The most distinctive residue of this site is the middle one of three consecutive leucines at the end of a target helix, a greasy patch set beside a lysine and close to a second helix rich in glutamates. The target is a PIN domain-containing protein from Bacillota; PIN domains are best known as nucleases that cut RNA. The binder is a nanobody, a single antibody domain that reaches its target mainly through three loops, CDR1, CDR2 and CDR3. Every structure and every change in binding described here is a computer model's prediction, and nothing was measured in a laboratory.

Target sequence: MKIMIDTNLVLDLLLKRKPFDEAAYKIFKLSEEEKIEAFIASFAITDIYYFLRKELSHEICIEAINTLMEIAKPVSIAKKDIEKALRFSEFNDLEDALQLQCAKKIKADYIVTRDERFLKLTNKAITPDEFLKLYEK
Starting nanobody sequence: QVQLQESGGGLVQPGGSLRLSCAASGDVDNLQNVGWYRQSPGKQRELVATILSSEVALHVYSVKGRFTISRENAKNAWYLQMNSLKPEDTGVYYCHALDRAGRNSWGQGTQVTVSS

A model of the two together, with the target as the first chain:
Amino acid sequence: MKIMIDTNLVLDLLLKRKPFDEAAYKIFKLSEEEKIEAFIASFAITDIYYFLRKELSHEICIEAINTLMEIAKPVSIAKKDIEKALRFSEFNDLEDALQLQCAKKIKADYIVTRDERFLKLTNKAITPDEFLKLYEK
Amino acid sequence: QVQLQESGGGLVQPGGSLRLSCAASGDVDNLQNVGWYRQSPGKQRELVATILSSEVALHVYSVKGRFTISRENAKNAWYLQMNSLKPEDTGVYYCHALDRAGRNSWGQGTQVTVSS
Repeated sequence: MKIMIDTNLVLDLLLKRKPFDEAAYKIFKLSEEEKIEAFIASFAITDIYYFLRKELSHEICIEAINTLMEIAKPVSIAKKDIEKALRFSEFNDLEDALQLQCAKKIKADYIVTRDERFLKLTNKAITPDEFLKLYEK
Repeated sequence: QVQLQESGGGLVQPGGSLRLSCAASGDVDNLQNVGWYRQSPGKQRELVATILSSEVALHVYSVKGRFTISRENAKNAWYLQMNSLKPEDTGVYYCHALDRAGRNSWGQGTQVTVSS
């Protein structure tokens, strides 16, 4: 099973953002145990660093990202991916379009996100809590 | 403000083990993260391991699989279990805490020497 994750799921875990941290922990545990494959857009790494740096030193942020790379797989963005993202008819946010293209590229079963816009944008989008309920059936 | 005291350093042969302890006192309820740094002769102090407020433990690549950081909140203490020690691990080890106001606190350091 392949899932696409976003910046917020990582921050929910690392910064213990209540009430979302427990679901994030469980999902990353499944990926660490190789029961699912978690994927993240490569450009989300800079967003993660930006938010972590607000509370943590550069050195600690780097080690957090190194640890993340052990349990999540980055998805590259090539010219073709950008061209496809720019053609989406409901295009109103380039970052969302690029994340959707990443999910399509890896043939993700789900996009795990709390983002209301994404949940309305595609039927592949699912909240962390709903994903865990689905997985545990 | 937080006060930190290390213990557990010493001389050990390559392949040996040591356990470092850090005891914290004072304003211990406002800590954001806690950890261990080390300083080898002629080098700058570097991160070894830290525990975030989320209780996520992070270890630098050079010590992964050999060192384990842990925290005992009831005792306001954290530990560094160091296994499979190498001469490159020789240095002064400092416990560290960062509080929510952004203030860093350091212990005085404990010497770890790995030699045959």

Residues are numbered sequentially along each chain, so nanobody positions may differ from standard antibody numbering. The central leucine is the target's Leu14. In the starting model the nanobody's Ser54, in CDR2, packed on it and hydrogen-bonded to its backbone through the serine side chain. Val56 lay against the target's Leu13 and Leu14, and Leu52 against its Leu56. Further along, the binder's Thr50 met the target's Ile60, while Leu58 sat on Glu63, Ala64 and Thr67. The framework contributed too: Leu47 packed on the target's Glu59 and Ile60 with a backbone hydrogen bond to Glu59, Val60 touched Glu63, and Lys64 formed a salt bridge with Glu70. From CDR1, Gln32 hydrogen-bonded to the target's Glu55. This nanobody was the first template, and each step below altered the best design available at that point.

Step 1 was serine 54 to glutamine, in CDR2. It was expected to reduce affinity, and the template stayed as it was. The serine had been small enough to sit against the target's Leu14 while bonding to its backbone. Glutamine is also polar but much longer, and the likely problem is that its extra length did not fit where serine had. The model could not place the variant with confidence, so its new contacts are unknown.

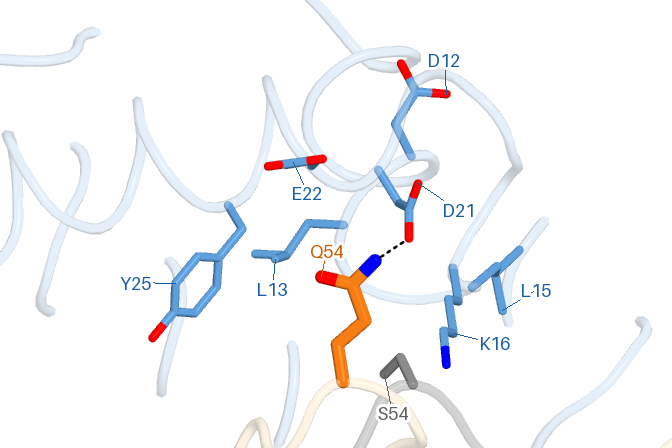
Serine 54 to glutamine, with the old side chain in gray, the new one in orange and target residues, including Leu13, Leu15 and Lys16, in blue. Only one of the repeated predictions is pictured each time, with dashes for its possible hydrogen bonds; some don't hold up in repeat predictions, and the text doesn't count them.

Step 2 combined four changes: leucine 52 to valine, serine 54 to aspartate and leucine 58 to glutamate in CDR2, and leucine 98 to isoleucine in CDR3. Together they were expected to reduce affinity greatly, so none was kept. In the template, Leu58 rested on the target's Glu63, Ala64 and Thr67. A glutamate there would bring negative charge towards Glu63, a plausible source of repulsion, although the step cannot separate its effect from the other three. Leu98 had made only slight contact with the target's Glu55. No reliable placement emerged for the variant.

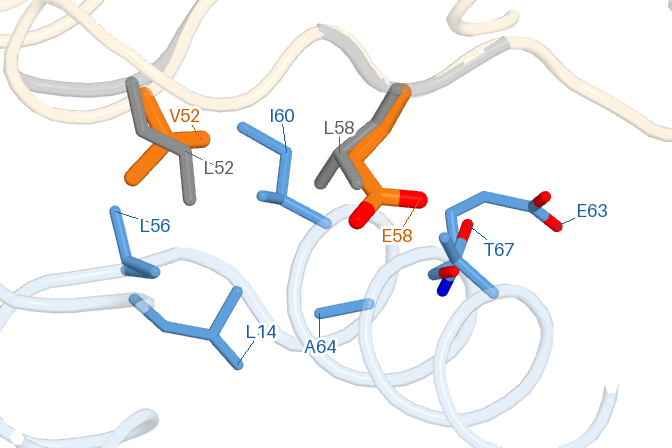
Leucine 58 to glutamate and leucine 52 to valine, laid onto the earlier pose near the target's Leu56, Glu63, Ala64 and Thr67.

Step 3 returned to a single position, with serine 54 to threonine. A reduction in affinity was expected here as well, and serine remained in the template. Threonine keeps the hydroxyl group that serine used to reach the backbone of the target's Leu14, but adds a methyl group. Since a gentle substitution was also unfavorable, the space beside that leucine may be tight. That is an inference, because the variant's pose was uncertain.

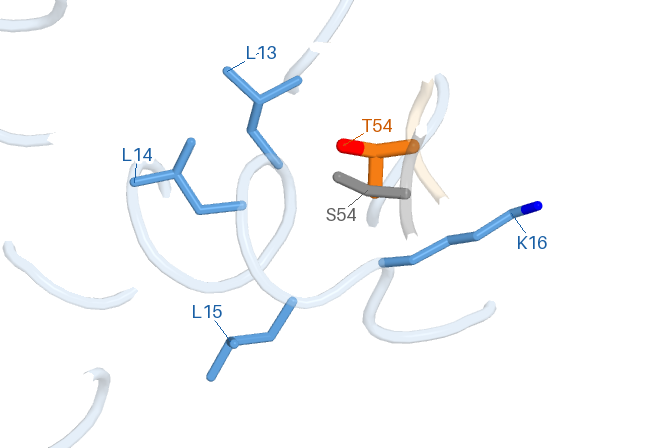
Serine 54 to threonine beside the target's Leu13, Leu14, Leu15 and Lys16.

Step 4 made four neighboring changes in CDR2: threonine 50 to isoleucine, serine 53 to phenylalanine, serine 54 to valine and leucine 58 to serine. The set was expected to reduce affinity by a large margin, and the template did not change. Several established contacts were put at risk at once: Thr50 on the target's Ile60, Ser54 on Leu14, and Leu58 on Glu63, Ala64 and Thr67. Valine cannot make serine's side-chain hydrogen bond, and serine at 58 offers far less greasy surface than leucine. Which loss mattered most cannot be told, and the model gave no dependable new pose.

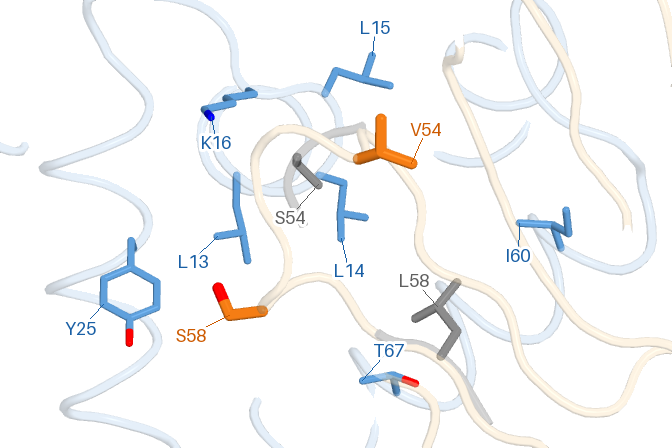
Leucine 58 to serine and serine 54 to valine, laid onto the earlier pose near the target's Leu14, Ile60 and Thr67.

Step 5 tested valine 56 to asparagine by itself. Affinity was expected to fall greatly, and valine was retained. This CDR2 side chain had packed against the target's Leu13 and Leu14, two purely hydrophobic neighbors. Asparagine is similar in size but polar, so it probably paid a cost for being buried against leucines without a clear polar partner. The variant's own contacts could not be assigned confidently.

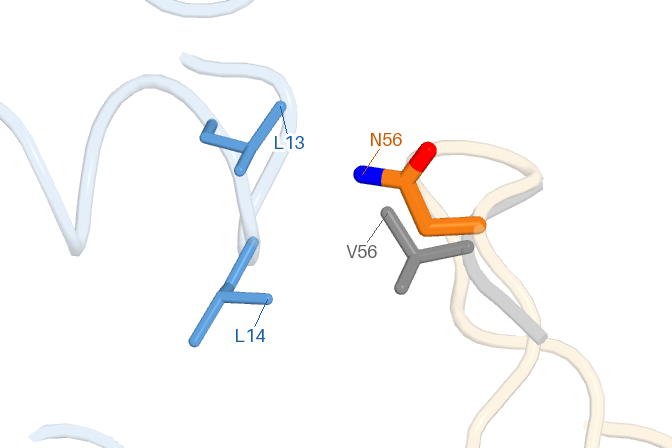
Valine 56 to asparagine, laid onto the earlier pose against the target's Leu13 and Leu14.

Step 6 joined that same change, valine 56 to asparagine, with leucine 52 to valine, leucine 58 to phenylalanine and leucine 98 to asparagine. The combination was expected to reduce affinity greatly and was discarded. The asparagine at 56 had already been strongly unfavorable alone, which may be enough to account for the result. The step therefore says little about phenylalanine facing the target's Glu63, Ala64 and Thr67, or about asparagine near its Glu55. Again, the pose was unresolved.

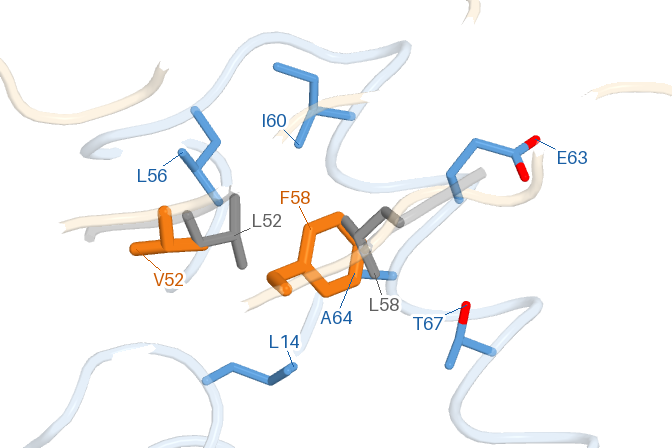
Leucine 58 to phenylalanine and leucine 52 to valine, laid onto the earlier pose near the target's Leu56, Ala64 and Thr67.

Step 7 changed asparagine 33 to glutamate in CDR1, together with leucine 52 to glycine and serine 54 to glycine in CDR2. The outcome was an expected reduction in affinity, and the template carried on unaltered. Asn33 had only grazed the target's Leu56 and Ile60, whereas Leu52 packed on Leu56 and Ser54 held Leu14. Glycine has no side chain with which to replace either of those contacts, a likely contributor, though the charged residue at 33 cannot be excluded. The model did not settle on a trustworthy arrangement.

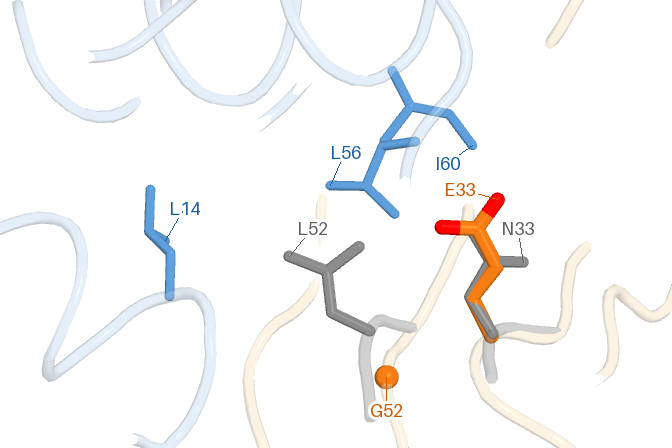
Asparagine 33 to glutamate and leucine 52 to glycine, laid onto the earlier pose near the target's Leu14, Leu56 and Ile60.

Step 8 brought together glutamine 32 to histidine in CDR1 and two CDR2 changes, threonine 50 to isoleucine and valine 56 to isoleucine. It was expected to reduce affinity greatly, so all three were dropped. Gln32 had hydrogen-bonded to the target's Glu55, Thr50 had packed on Ile60, and Val56 had covered Leu13 and Leu14. Both isoleucines are greasier than or as greasy as what they replaced, so loss of hydrophobic character does not explain the result. Extra bulk is one possibility, but without a confident pose the cause stays open.

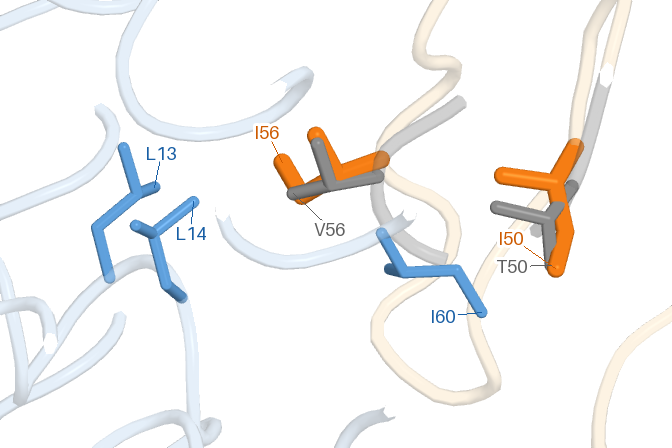
Valine 56 to isoleucine and threonine 50 to isoleucine near the target's Leu13, Leu14 and Ile60.

Step 9 was leucine 98 to glutamine, a lone change in CDR3. It was expected to enhance affinity greatly, and it became part of the template. Leu98 had made only marginal contact with the target's Glu55; Gln98 touched Glu55, Leu56 and Ser57, still lightly, while the binder's Gln32 now packed on Leu56. A polar side chain plausibly suits the edge of this glutamate better than a leucine does. Even so, the new contacts are modest and do not fully explain so large a predicted gain.

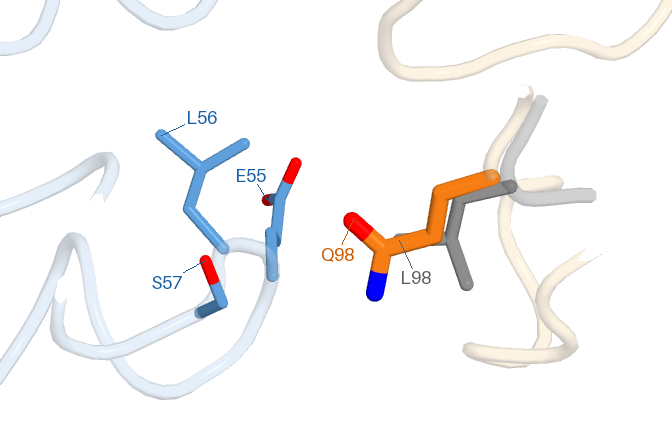
Leucine 98 to glutamine near the target's Glu55, Leu56 and Ser57.

Step 10 altered CDR1 and CDR2 together, with leucine 31 to histidine, glutamine 32 to leucine and serine 53 to isoleucine. The trio was expected to enhance affinity, and all three changes were carried forward. Position 31 had no steady target contact before or after. Leu32 gave up glutamine's hydrogen bond to the target's Glu55 and touched Glu55 and Leu56 only weakly. Ile53, however, packed on the target's Leu15 and Lys16, where Ser53 had scarcely reached Lys16. Leu52 moved its packing from Leu56 to Leu14, and the side chain of Gln98 gained a hydrogen bond to the backbone of Glu55. The added greasy surface at 53 may have helped, but the gain belongs to the set.

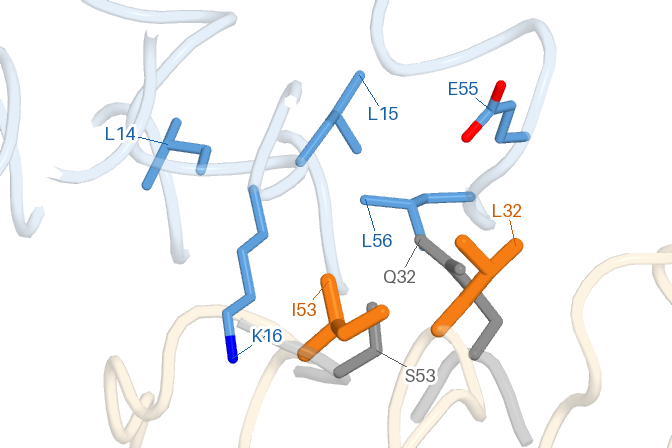
Glutamine 32 to leucine and serine 53 to isoleucine near the target's Leu14, Leu15, Lys16, Glu55 and Leu56.

Step 11 was valine 34 to leucine, in CDR1. Affinity was expected to stay about the same, and valine was kept. Neither side chain made steady contact with the target, which fits the absence of a clear effect.

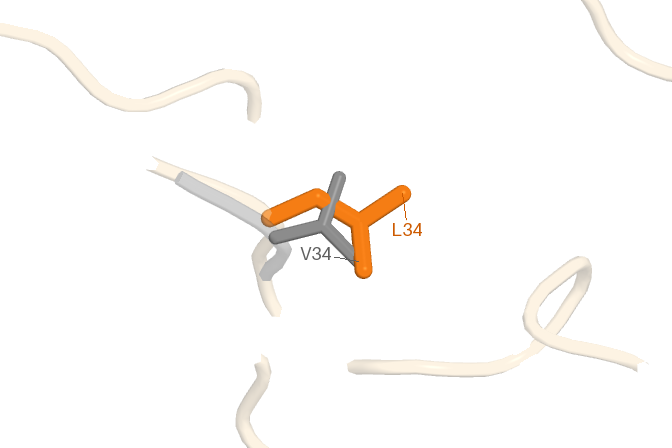
Valine 34 to leucine, a position with no target residue close enough to be drawn.

Step 12 put four changes into CDR2: leucine 52 to valine, isoleucine 53 to leucine, serine 54 to aspartate and leucine 58 to glycine. A large reduction in affinity was expected, and the template kept its existing residues. By then Leu52 and Ser54 both packed on the target's Leu14, Ile53 on Leu15 and Lys16, and Leu58 on Glu63, Ala64 and Thr67. Glycine at 58 would remove that last side chain entirely, a probable cost, but its share cannot be isolated. The variant could not be positioned with confidence.

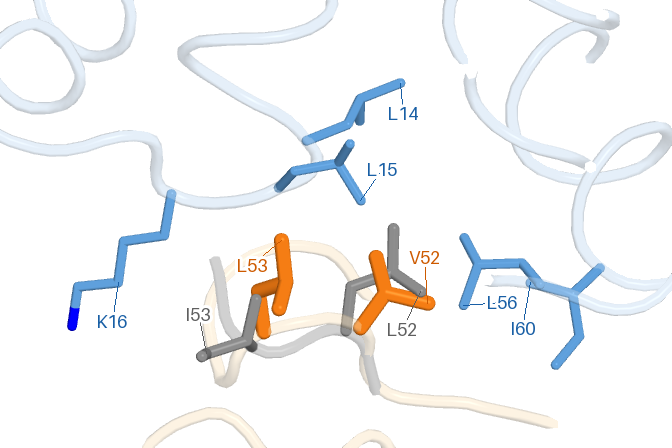
Isoleucine 53 to leucine and leucine 52 to valine, laid onto the earlier pose near the target's Leu14, Leu15 and Lys16.

Step 13 comprised leucine 32 to valine, leucine 52 to valine and leucine 58 to tyrosine. This group, too, was expected to reduce affinity greatly, and none of it was adopted. Here the model did show contacts, but in a different pose. Val32 packed on the target's Ile60, and Val52 occupied the Glu63, Ala64 and Thr67 surface formerly covered by Leu58. Tyr58 moved to Glu32, Thr67, Glu70 and Ile71, with a hydrogen bond to Glu70. New contacts evidently did not compensate for the shift, and the contacts alone do not say why.

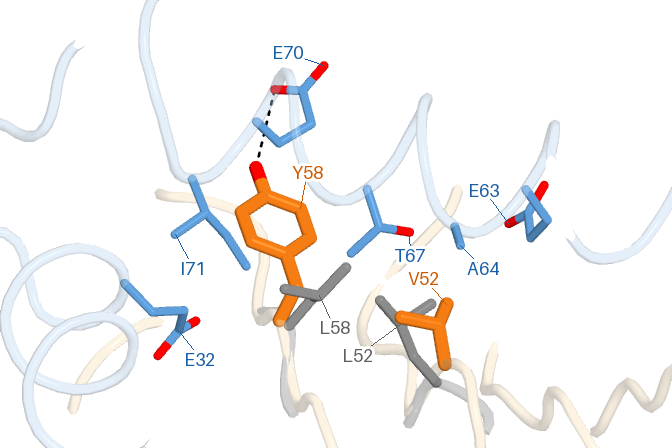
Leucine 58 to tyrosine and leucine 52 to valine, with the old binder laid onto the new pose near the target's Ala64, Thr67, Glu70 and Ile71.

Step 14 changed glutamate 55 to aspartate in CDR2 and, in CDR3, arginine 100 to leucine, glycine 102 to histidine and arginine 103 to asparagine. Together these were expected to enhance affinity, and all four entered the template. The binder's own residue 55 and its residue 103 lacked steady target contacts throughout. Arg100 had only brushed the target's Leu15 and Lys16, and Leu100 had no steady contact. The visible gain was His102, which packed on and hydrogen-bonded to the target's Glu55, where glycine had offered no side chain. That contact is a reasonable explanation, though not an isolated one.

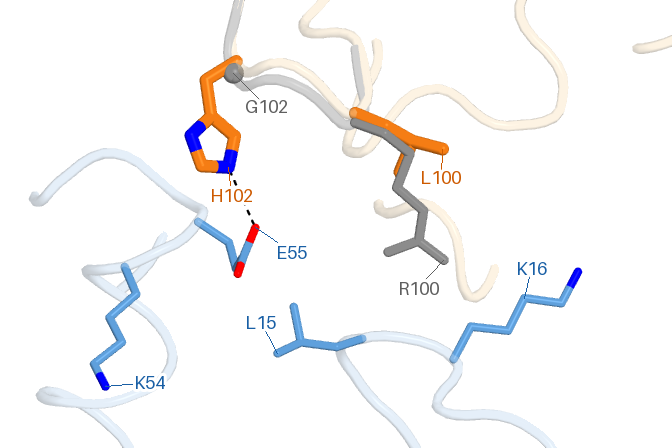
Glycine 102 to histidine and arginine 100 to leucine near the target's Leu15, Lys16, Lys54 and Glu55.

Step 15 was leucine 52 to asparagine alone. It was expected to reduce affinity greatly, and leucine stayed. Leu52 had been packing on the target's Leu14, and a polar amide is probably a poor match for that greasy neighbor. No confident pose was available to show what asparagine did instead.

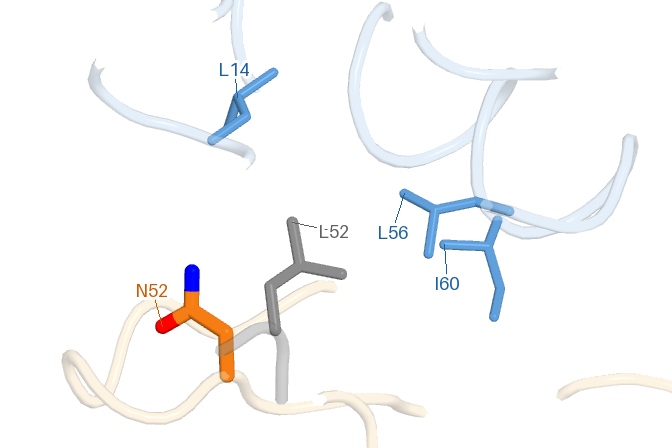
Leucine 52 to asparagine, laid onto the earlier pose near the target's Leu14, Leu56 and Ile60.

The best design overall was therefore the template from step 14, carrying the changes of steps 9, 10 and 14. It was expected to have far higher affinity than the starting nanobody, and its modelled interface was confident.

Final nanobody sequence: QVQLQESGGGLVQPGGSLRLSCAASGDVDNHLNVGWYRQSPGKQRELVATILISDVALHVYSVKGRFTISRENAKNAWYLQMNSLKPEDTGVYYCHAQDLAHNNSWGQGTQVTVSS

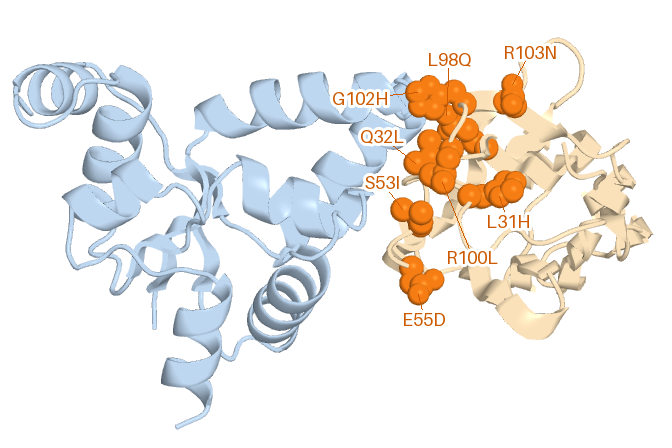
The whole final complex, with the target in pale blue, the binder in pale orange and the side chains that differ from the start shown as orange spheres.

For this target, the predictions favor a binder that covers the leucine run with a closely fitted CDR2. Position 54 wants a small serine that can bond to the backbone of the target's Leu14: glutamine and threonine were each unfavorable alone, and aspartate, valine and glycine appeared only in losing sets. Positions 52 and 56 want hydrophobic side chains, since asparagine was strongly unfavorable alone at each. Leucine and valine, respectively, are the supported choices; valine or glycine at 52 and isoleucine at 56 never appeared in a successful set, but were not tested singly. At 53, isoleucine is favored within its group, over Leu15 and Lys16.

Leucine 58 is best left covering Glu63, Ala64 and Thr67, as every set that replaced it lost, though none isolated it. Threonine 50 deserves similar caution. Around the target's Glu55, polar partners look useful: glutamine at 98 has the clearest support, and histidine at 102 is promising but came with other changes. The framework contacts from Leu47, Val60 and Lys64, including the salt bridge to Glu70, were never varied, so keeping them is prudent rather than proven. Above all, the predictions advise against polar replacements facing the leucines and against extra bulk at serine 54.